The target is small ribosomal subunit protein uS15 from Mycoplasmopsis agalactiae: MITKEQKAQIVAKYGANKKDTGNIFVQIAILTAEIEDLKPHFLANPKDNHSRRGFIAKITKRRILLQHLKKENFELYNKVLAELNLRK

The starting binder is an antibody Fv: VH: QVQLQQSGPRLVRPSQTLSLTCAISGDSISRSGVYWSWIRQSPSRGLEWLGRTFSVSSWHNDYAVSVKSRITVNPDTSRNQFTLQLNSVTPEDTALYYCARETNLGGPFFRAIDYWGQGTLVTVSS VL: QSALTQPASVSGSPGQSITISCTGTSSDSRLRNYVSWYQQHPDKAPKVLLYEASKRPSGVSSRFSGSKSGNTASLTISGLQAEDQADYHCSSSTRWVPYVFGGGTKLTVL

Computed backbone of the complex, before any changes:
Amino acid sequence: MITKEQKAQIVAKYGANKKDTGNIFVQIAILTAEIEDLKPHFLANPKDNHSRRGFIAKITKRRILLQHLKKENFELYNKVLAELNLRK
Amino acid sequence: QVQLQQSGPRLVRPSQTLSLTCAISGDSISRSGVYWSWIRQSPSRGLEWLGRTFSVSSWHNDYAVSVKSRITVNPDTSRNQFTLQLNSVTPEDTALYYCARETNLGGPFFRAIDYWGQGTLVTVSS
Amino acid sequence: QSALTQPASVSGSPGQSITISCTGTSSDSRLRNYVSWYQQHPDKAPKVLLYEASKRPSGVSSRFSGSKSGNTASLTISGLQAEDQADYHCSSSTRWVPYVFGGGTKLTVL
Repeated sequence: MITKEQKAQIVAKYGANKKDTGNIFVQIAILTAEIEDLKPHFLANPKDNHSRRGFIAKITKRRILLQHLKKENFELYNKVLAELNLRK
Repeated sequence: QVQLQQSGPRLVRPSQTLSLTCAISGDSISRSGVYWSWIRQSPSRGLEWLGRTFSVSSWHNDYAVSVKSRITVNPDTSRNQFTLQLNSVTPEDTALYYCARETNLGGPFFRAIDYWGQGTLVTVSS
Repeated sequence: QSALTQPASVSGSPGQSITISCTGTSSDSRLRNYVSWYQQHPDKAPKVLLYEASKRPSGVSSRFSGSKSGNTASLTISGLQAEDQADYHCSSSTRWVPYVFGGGTKLTVL
């Protein structure tokens, strides 16, 4: 799992200020960091059902946020994809 | 094709400000997902990343701890270029300076440098 | 002092394979996946050879390959040629820390 300090760095980098924790770009970036942290464990331990459910839930939440962003602010949606190197 | 063209003085006196410019062709300084960096190289320190500027929703900077009290990297969107200012230089700042483009060739948060400027040897001497 | 350790020099004969190591001091094994390798000929700017430990950009020969094991990333050059004589730099950036470079390795082709 990513640390409290790592989350704070993401907020500082992508938010309007250090306290902008609810920002949709910040939320997508945190989910992306958590997903990338979990990938090696999930690939090495495919039988860990709790980790798999949590991993899939994070991917699903990110997809929902990205679809919402695409509808509400297409320009920012494209910037998020480019910044986080995500596929449409 | 992306090219980074550097300019600026090659001799700077101690205590003055080192100032270099990097002009970008074949890309936009404002393009999301890319970062614009300064790196220097000396025999004693090897390659040393100094700092970067980038635009996501607004302009941001990241600076190396070793220079953060003295460095400024500024974008100039109207000229499609970015600058390095390093204040209060000493002879230890003598180095070959490069501007560079960082792109997300790696994972979502990792950057690799895919284009470098031609390099500018800056000598700090009285 | 660099957080990435490389040998100062390596050498090999034409046609041989050589390996250059890049060892980090970080306990986070995922840092090795974010290593880049750069080739620098004398009086020239570096150019990227590998990113994400083992991926090649377009136009880079398949003679250049990368691997990782433990806290070490490795660049392997197969079929060594005279034009491979250069300095080789590894670099790493964690998701949260700006770039750091290794000390560099001078490759001599004998």

The site is mostly helical. Target Lys13 and Glu83 meet VH Tyr35, a patch around target Ala33 and Leu84 lies against CDR-H3, and target Asn85 sits in an adjoining loop. Acidic target Glu36 and Asp37 face CDR-H3 and CDR-L3, respectively.

All structures and outcomes here come from comparing predicted complexes, not from measurement. Binder residues are marked VH or VL and numbered sequentially along each chain. Each variant is made from, and compared with, the best design so far, called the template.

## Variant 1: VH S32T

Introduced into CDR-H1, VH S32T improves the predicted affinity. Serine rests against target Lys79 alone, while threonine also reaches Ala82 and Glu83. Its extra methyl group probably covers more of this helix. The change enters the template.

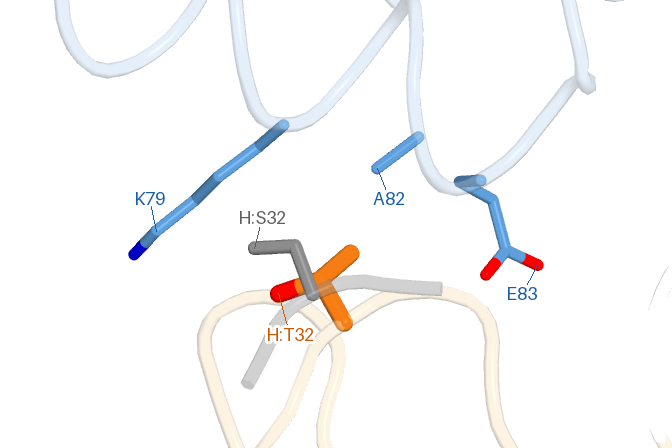
VH S32T, with the old side chain gray, the new one orange, and target Lys79, Ala82 and Glu83 blue. Only one of the repeated predictions is pictured each time, with dashes for its possible hydrogen bonds; the text follows the consensus of the predictions, so the two can differ.

## Variant 2: VH N104R + G107F

There is reason to expect that VH N104R + G107F makes binding much weaker. In CDR-H3, VH Asn104 hydrogen-bonds to target Asn85 and the backbone of Ala82 and Glu83, while VH Gly107 only grazes Asn85. The variant has no reliably modelled complex, and neither change can be blamed separately.

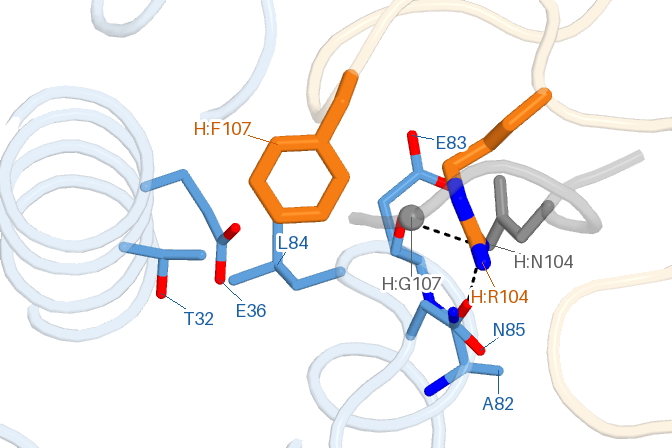
VH N104R + G107F near target Glu36, Ala82, Glu83 and Asn85.

## Variant 3: VH V56Y

The VH V56Y variant's predicted affinity decreases sharply. This CDR-H2 valine nestles against target Tyr14, Phe25 and Glu83. Tyrosine yields no dependable docking, perhaps because its ring is too large for the space.

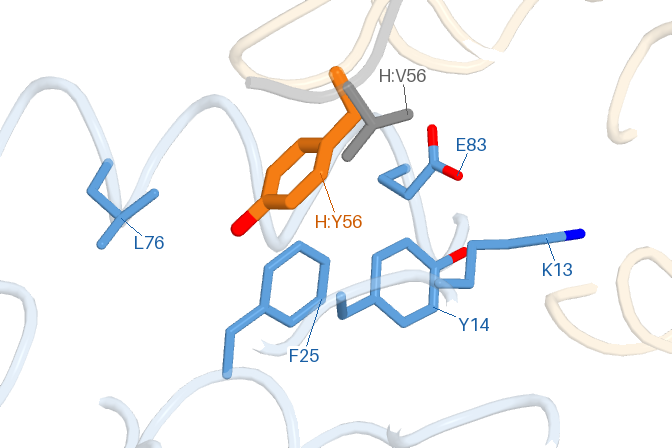
VH V56Y beside target Tyr14, Phe25 and Glu83.

## Variant 4: VH F109I

The VH F109I variant's modelled grip is looser than before. The CDR-H3 phenylalanine lies across target Thr32, Ala33 and Leu84. With isoleucine the binder's placement is uncertain; a shorter side chain, branched near the backbone, may span this largely nonpolar patch poorly.

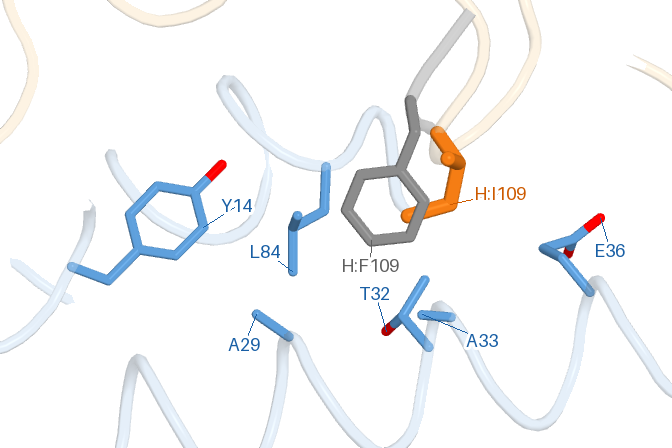
VH F109I beside target Thr32, Ala33 and Leu84.

## Variant 5: VH R52S + VL Y34F

VH R52S + VL Y34F is flagged for a large predicted affinity loss. Serine removes a CDR-H2 positive charge near target Lys13, which might ease repulsion, but phenylalanine lacks the CDR-L1 hydroxyl that bonds to target Glu36. No trustworthy complex emerges, and the two effects cannot be separated.

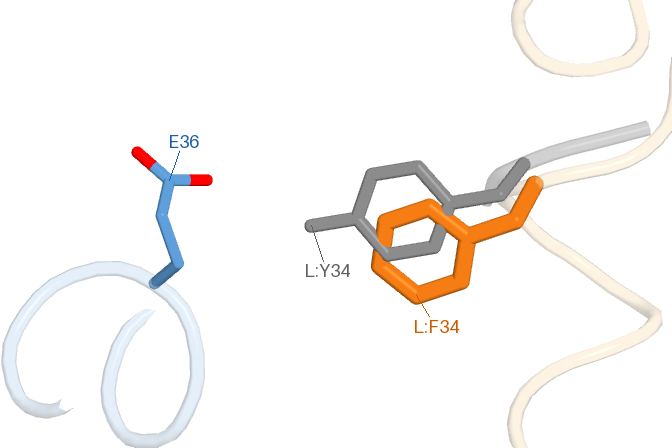
VL Y34F near target Glu36, with the variant laid onto the template's pose.

## Variant 6: VH G107R

Placed in CDR-H3, VH G107R gives a greatly improved computed affinity. Where glycine merely brushes target Asn85, arginine forms a salt bridge with target Glu36. This charge pairing appears to outweigh a lost hydrogen bond between the VH Asn104 backbone and target Asn85. The variant becomes the template.

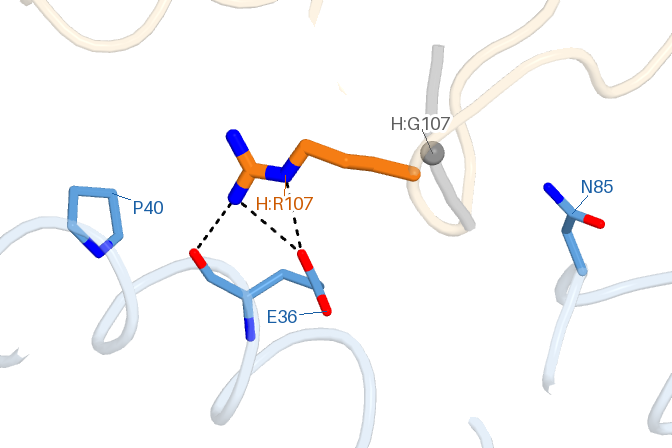
VH G107R with target Glu36, Pro40 and Asn85.

## Variant 7: VH R107N

VH R107N is expected to make binding much weaker. Asparagine is short and neutral, so it cannot reproduce the salt bridge to target Glu36. The binder has no convincing placement, but the result suggests that arginine's reach or charge matters.

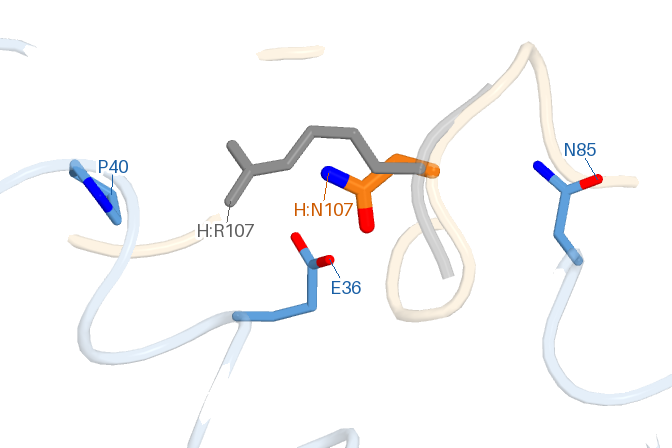
VH R107N with target Glu36, Pro40 and Asn85.

## Variant 8: VH V56I + N104P

The predicted affinity of VH V56I + N104P increases. Isoleucine keeps valine's contacts with target Tyr14, Phe25 and Glu83 and adds Lys13. Proline still touches target Asn85 but gives up hydrogen bonds to the Ala82 and Glu83 backbone. Other losses include a salt bridge from VL Arg30 to target Asp37.

Fuller packing or a stiffer CDR-H3 could compensate, although neither change is tested alone. Both enter the template.

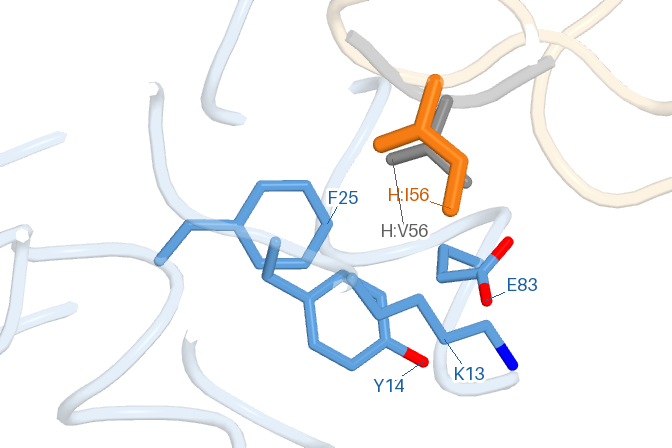
VH V56I among target Lys13, Tyr14, Phe25 and Glu83.

## Variant 9: VH Y35W + VL W96Y

With VH Y35W + VL W96Y, the modelled grip is far looser. Tryptophan in CDR-H1 still touches target Lys13 and Glu83 but loses tyrosine's hydrogen bonds to both. The new CDR-L3 tyrosine retains contact with target Gln6 and Ile10. The missing bonds are a plausible cause, though either change may contribute.

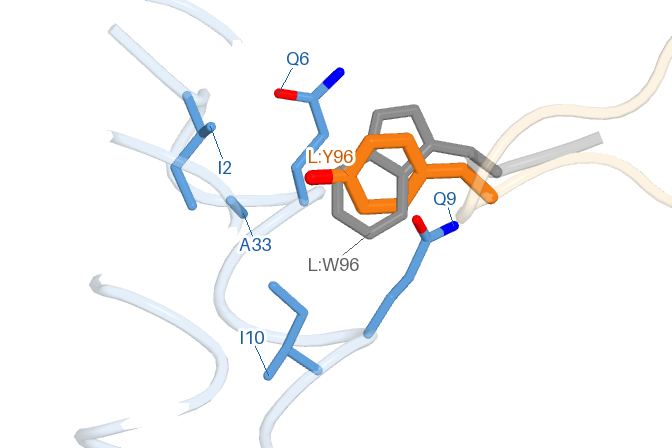
VL W96Y beside target Gln6 and Ile10.

## Variant 10: VH I56L + VL R95S

The prediction flags an affinity loss for VH I56L + VL R95S. Leucine keeps isoleucine's neighbours except target Lys13. In CDR-L3, serine trades arginine's salt bridge to target Asp37 for a hydrogen bond from its own backbone to Lys13. VH His60 also lets go of that lysine, so several losses may add up.

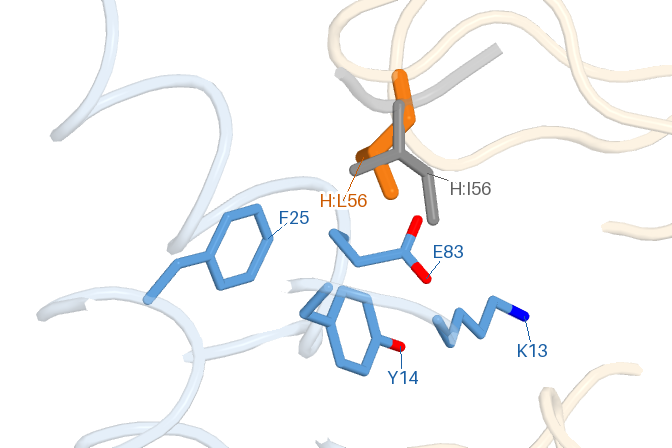
VH I56L among target Lys13, Tyr14, Phe25 and Glu83.

## Variant 11: VH P104Y

Introduced into the template, VH P104Y severely compromises predicted affinity. Proline touches only target Asn85, whereas tyrosine adds Glu83 and Leu84 and bonds to the Glu83 backbone. VH His60 loses its bond to the target Lys13 backbone, but the contacts hardly explain so large a drop. Touching more residues need not mean fitting better.

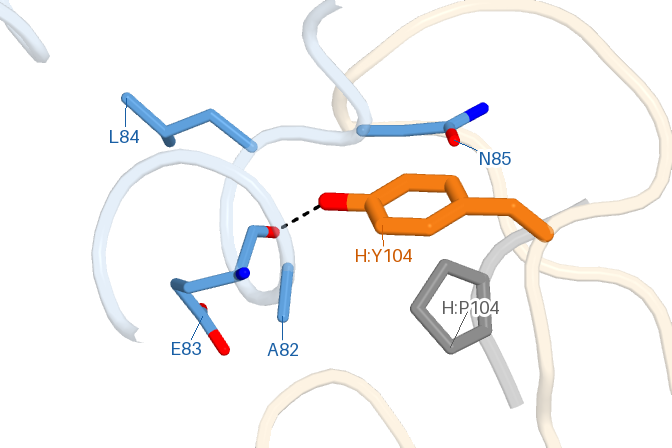
VH P104Y beside target Glu83, Leu84 and Asn85.

## Variant 12: VH Y35F

There is reason to expect much weaker binding from VH Y35F. The change removes only the hydroxyl, which can both accept a hydrogen bond from target Lys13 and donate one to Glu83. Without it no reliable complex is predicted, suggesting that this bridge anchors the interface.

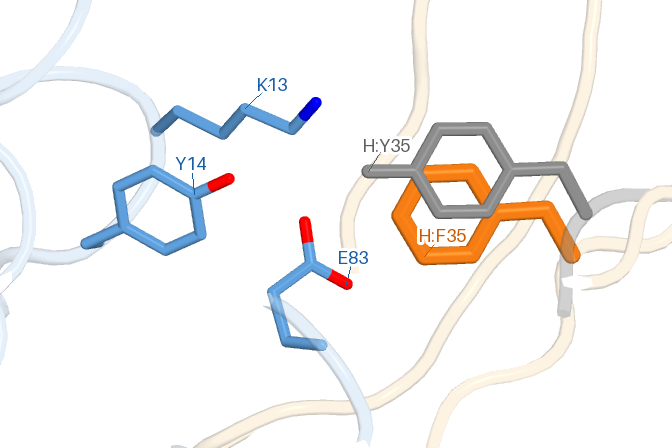
VH Y35F with target Lys13, Tyr14 and Glu83.

## Variant 13: VH G106A + F109Y

The computed affinity of VH G106A + F109Y falls steeply. Alanine loses glycine's backbone hydrogen bond to target Asn85. The binder shifts, and tyrosine lies on Asn85 instead of phenylalanine's patch of target Ala29, Thr32, Ala33 and Leu84. CDR-H3 may need glycine's flexibility, the patch may disfavor a hydroxyl, or both.

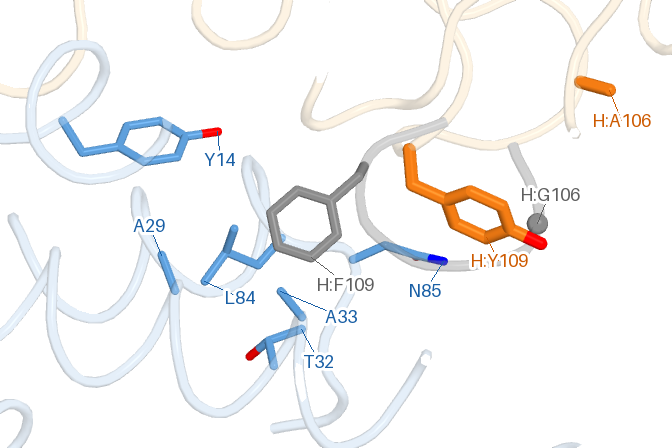
VH G106A + F109Y with target Ala29, Thr32, Ala33, Leu84 and Asn85.

## Variant 14: VH Y35N

The VH Y35N variant's predicted grip is looser than the template's. Tyrosine both touches and bonds to target Lys13 and Glu83, while asparagine makes no lasting contact. A polar group apparently needs the ring's reach to be useful here.

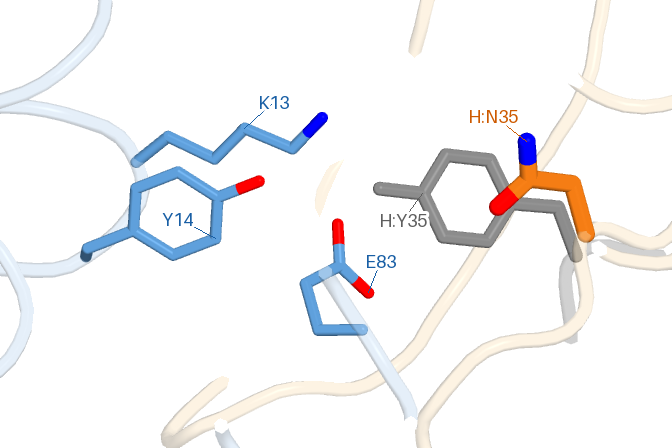
VH Y35N with target Lys13, Tyr14 and Glu83.

## Variant 15: VH G33R + VL R95N

VH G33R + VL R95N is flagged for a large computed affinity loss. The CDR-H1 glycine skims target Ala82 and Glu83, and its replacement bonds to Asn85. The VL asparagine exchanges the salt bridge to target Asp37 for hydrogen bonds with Lys13, Tyr14 and Glu83. Meanwhile VH Ile56 and VH His60 lose target Lys13, so the new bonds may reflect a less favorable overall arrangement.

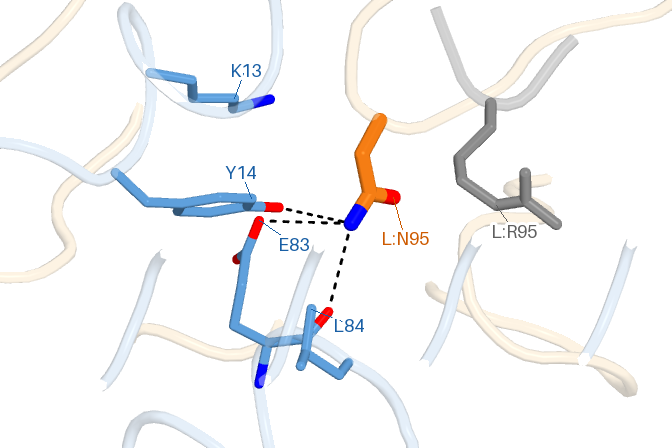
VL R95N near target Lys13, Tyr14 and Glu83, with the template laid onto the variant's pose.

## Variant 16: VH F109M

Introduced into CDR-H3, VH F109M roughly conserves predicted affinity. Methionine loses target Ala29 but keeps Thr32, Ala33 and Leu84, and its backbone bonds to that of Leu84. A long, flexible nonpolar chain seems able to stand in for the ring. With no clear gain, the template keeps phenylalanine.

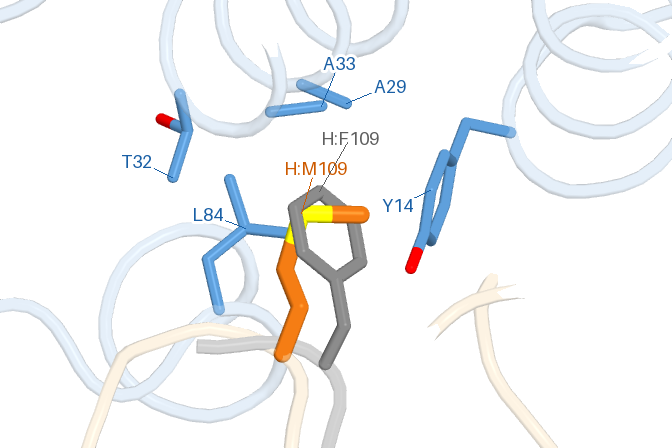
VH F109M beside target Ala29, Thr32, Ala33 and Leu84.

## Variant 17: VH G33H + R107Y

VH G33H + R107Y is expected to weaken binding greatly. In the current template, VH Gly33 only skims target Ala82 and Glu83, and VH Arg107 now has just a glancing contact with target Glu36. The variant cannot be placed with confidence, and these slight contacts explain little. Crowding by histidine and loss of charge are both possible.

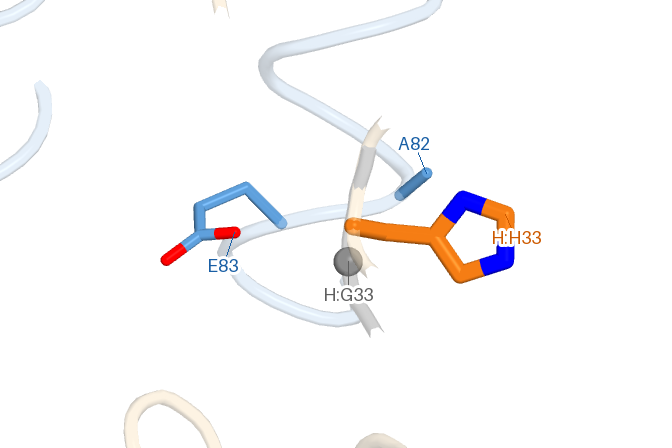
VH G33H beside target Ala82 and Glu83.

## The best design

Variant 8 is the best overall, carrying VH S32T + V56I + N104P + G107R, and is predicted to bind far better than the start.

Its sequence is: VH: QVQLQQSGPRLVRPSQTLSLTCAISGDSISRTGVYWSWIRQSPSRGLEWLGRTFSISSWHNDYAVSVKSRITVNPDTSRNQFTLQLNSVTPEDTALYYCARETPLGRPFFRAIDYWGQGTLVTVSS VL: QSALTQPASVSGSPGQSITISCTGTSSDSRLRNYVSWYQQHPDKAPKVLLYEASKRPSGVSSRFSGSKSGNTASLTISGLQAEDQADYHCSSSTRWVPYVFGGGTKLTVL

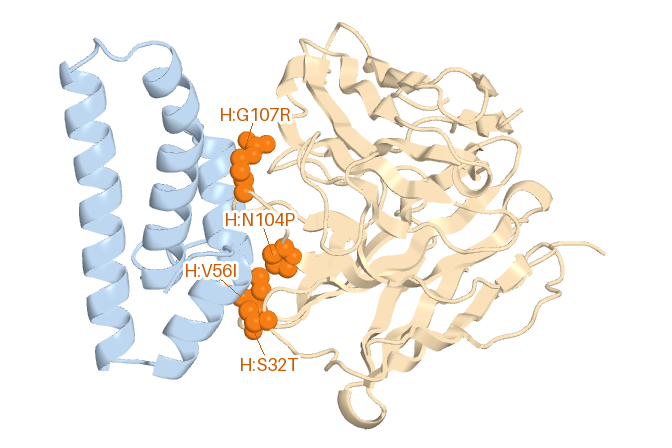
The whole final complex, with the target pale blue, the binder pale orange, and the side chains of VH S32T + V56I + N104P + G107R as orange spheres.

## What this target wants

The predictions favor a binder that holds target Lys13 and Glu83 together. VH Tyr35 bridges them, supported by VH Phe54 and VH His60 on the lysine and a salt bridge from VH Arg111 to the glutamate. Beside target Tyr14 and Phe25, VH position 56 suits a compact, branched side chain such as isoleucine or valine. The patch around target Ala33 and Leu84 takes phenylalanine or methionine at VH 109.

Near acidic target Glu36 and Asp37, the predictions favor arginine at VH 107 and probably VL 95. The former's salt bridge does not persist in the final model, however, and the latter is only replaced alongside other changes. Along the target stretch from Lys79 to Asn85, the best design uses small residues: VH Thr32, Gly33, Pro104 and Gly106.

The predictions argue against replacing VH Tyr35, putting tyrosine at VH 56 or 104, using isoleucine at VH 109, or removing the positive charge at VH 107. They also suggest caution with any change that gains contacts while loosening the hold on target Lys13.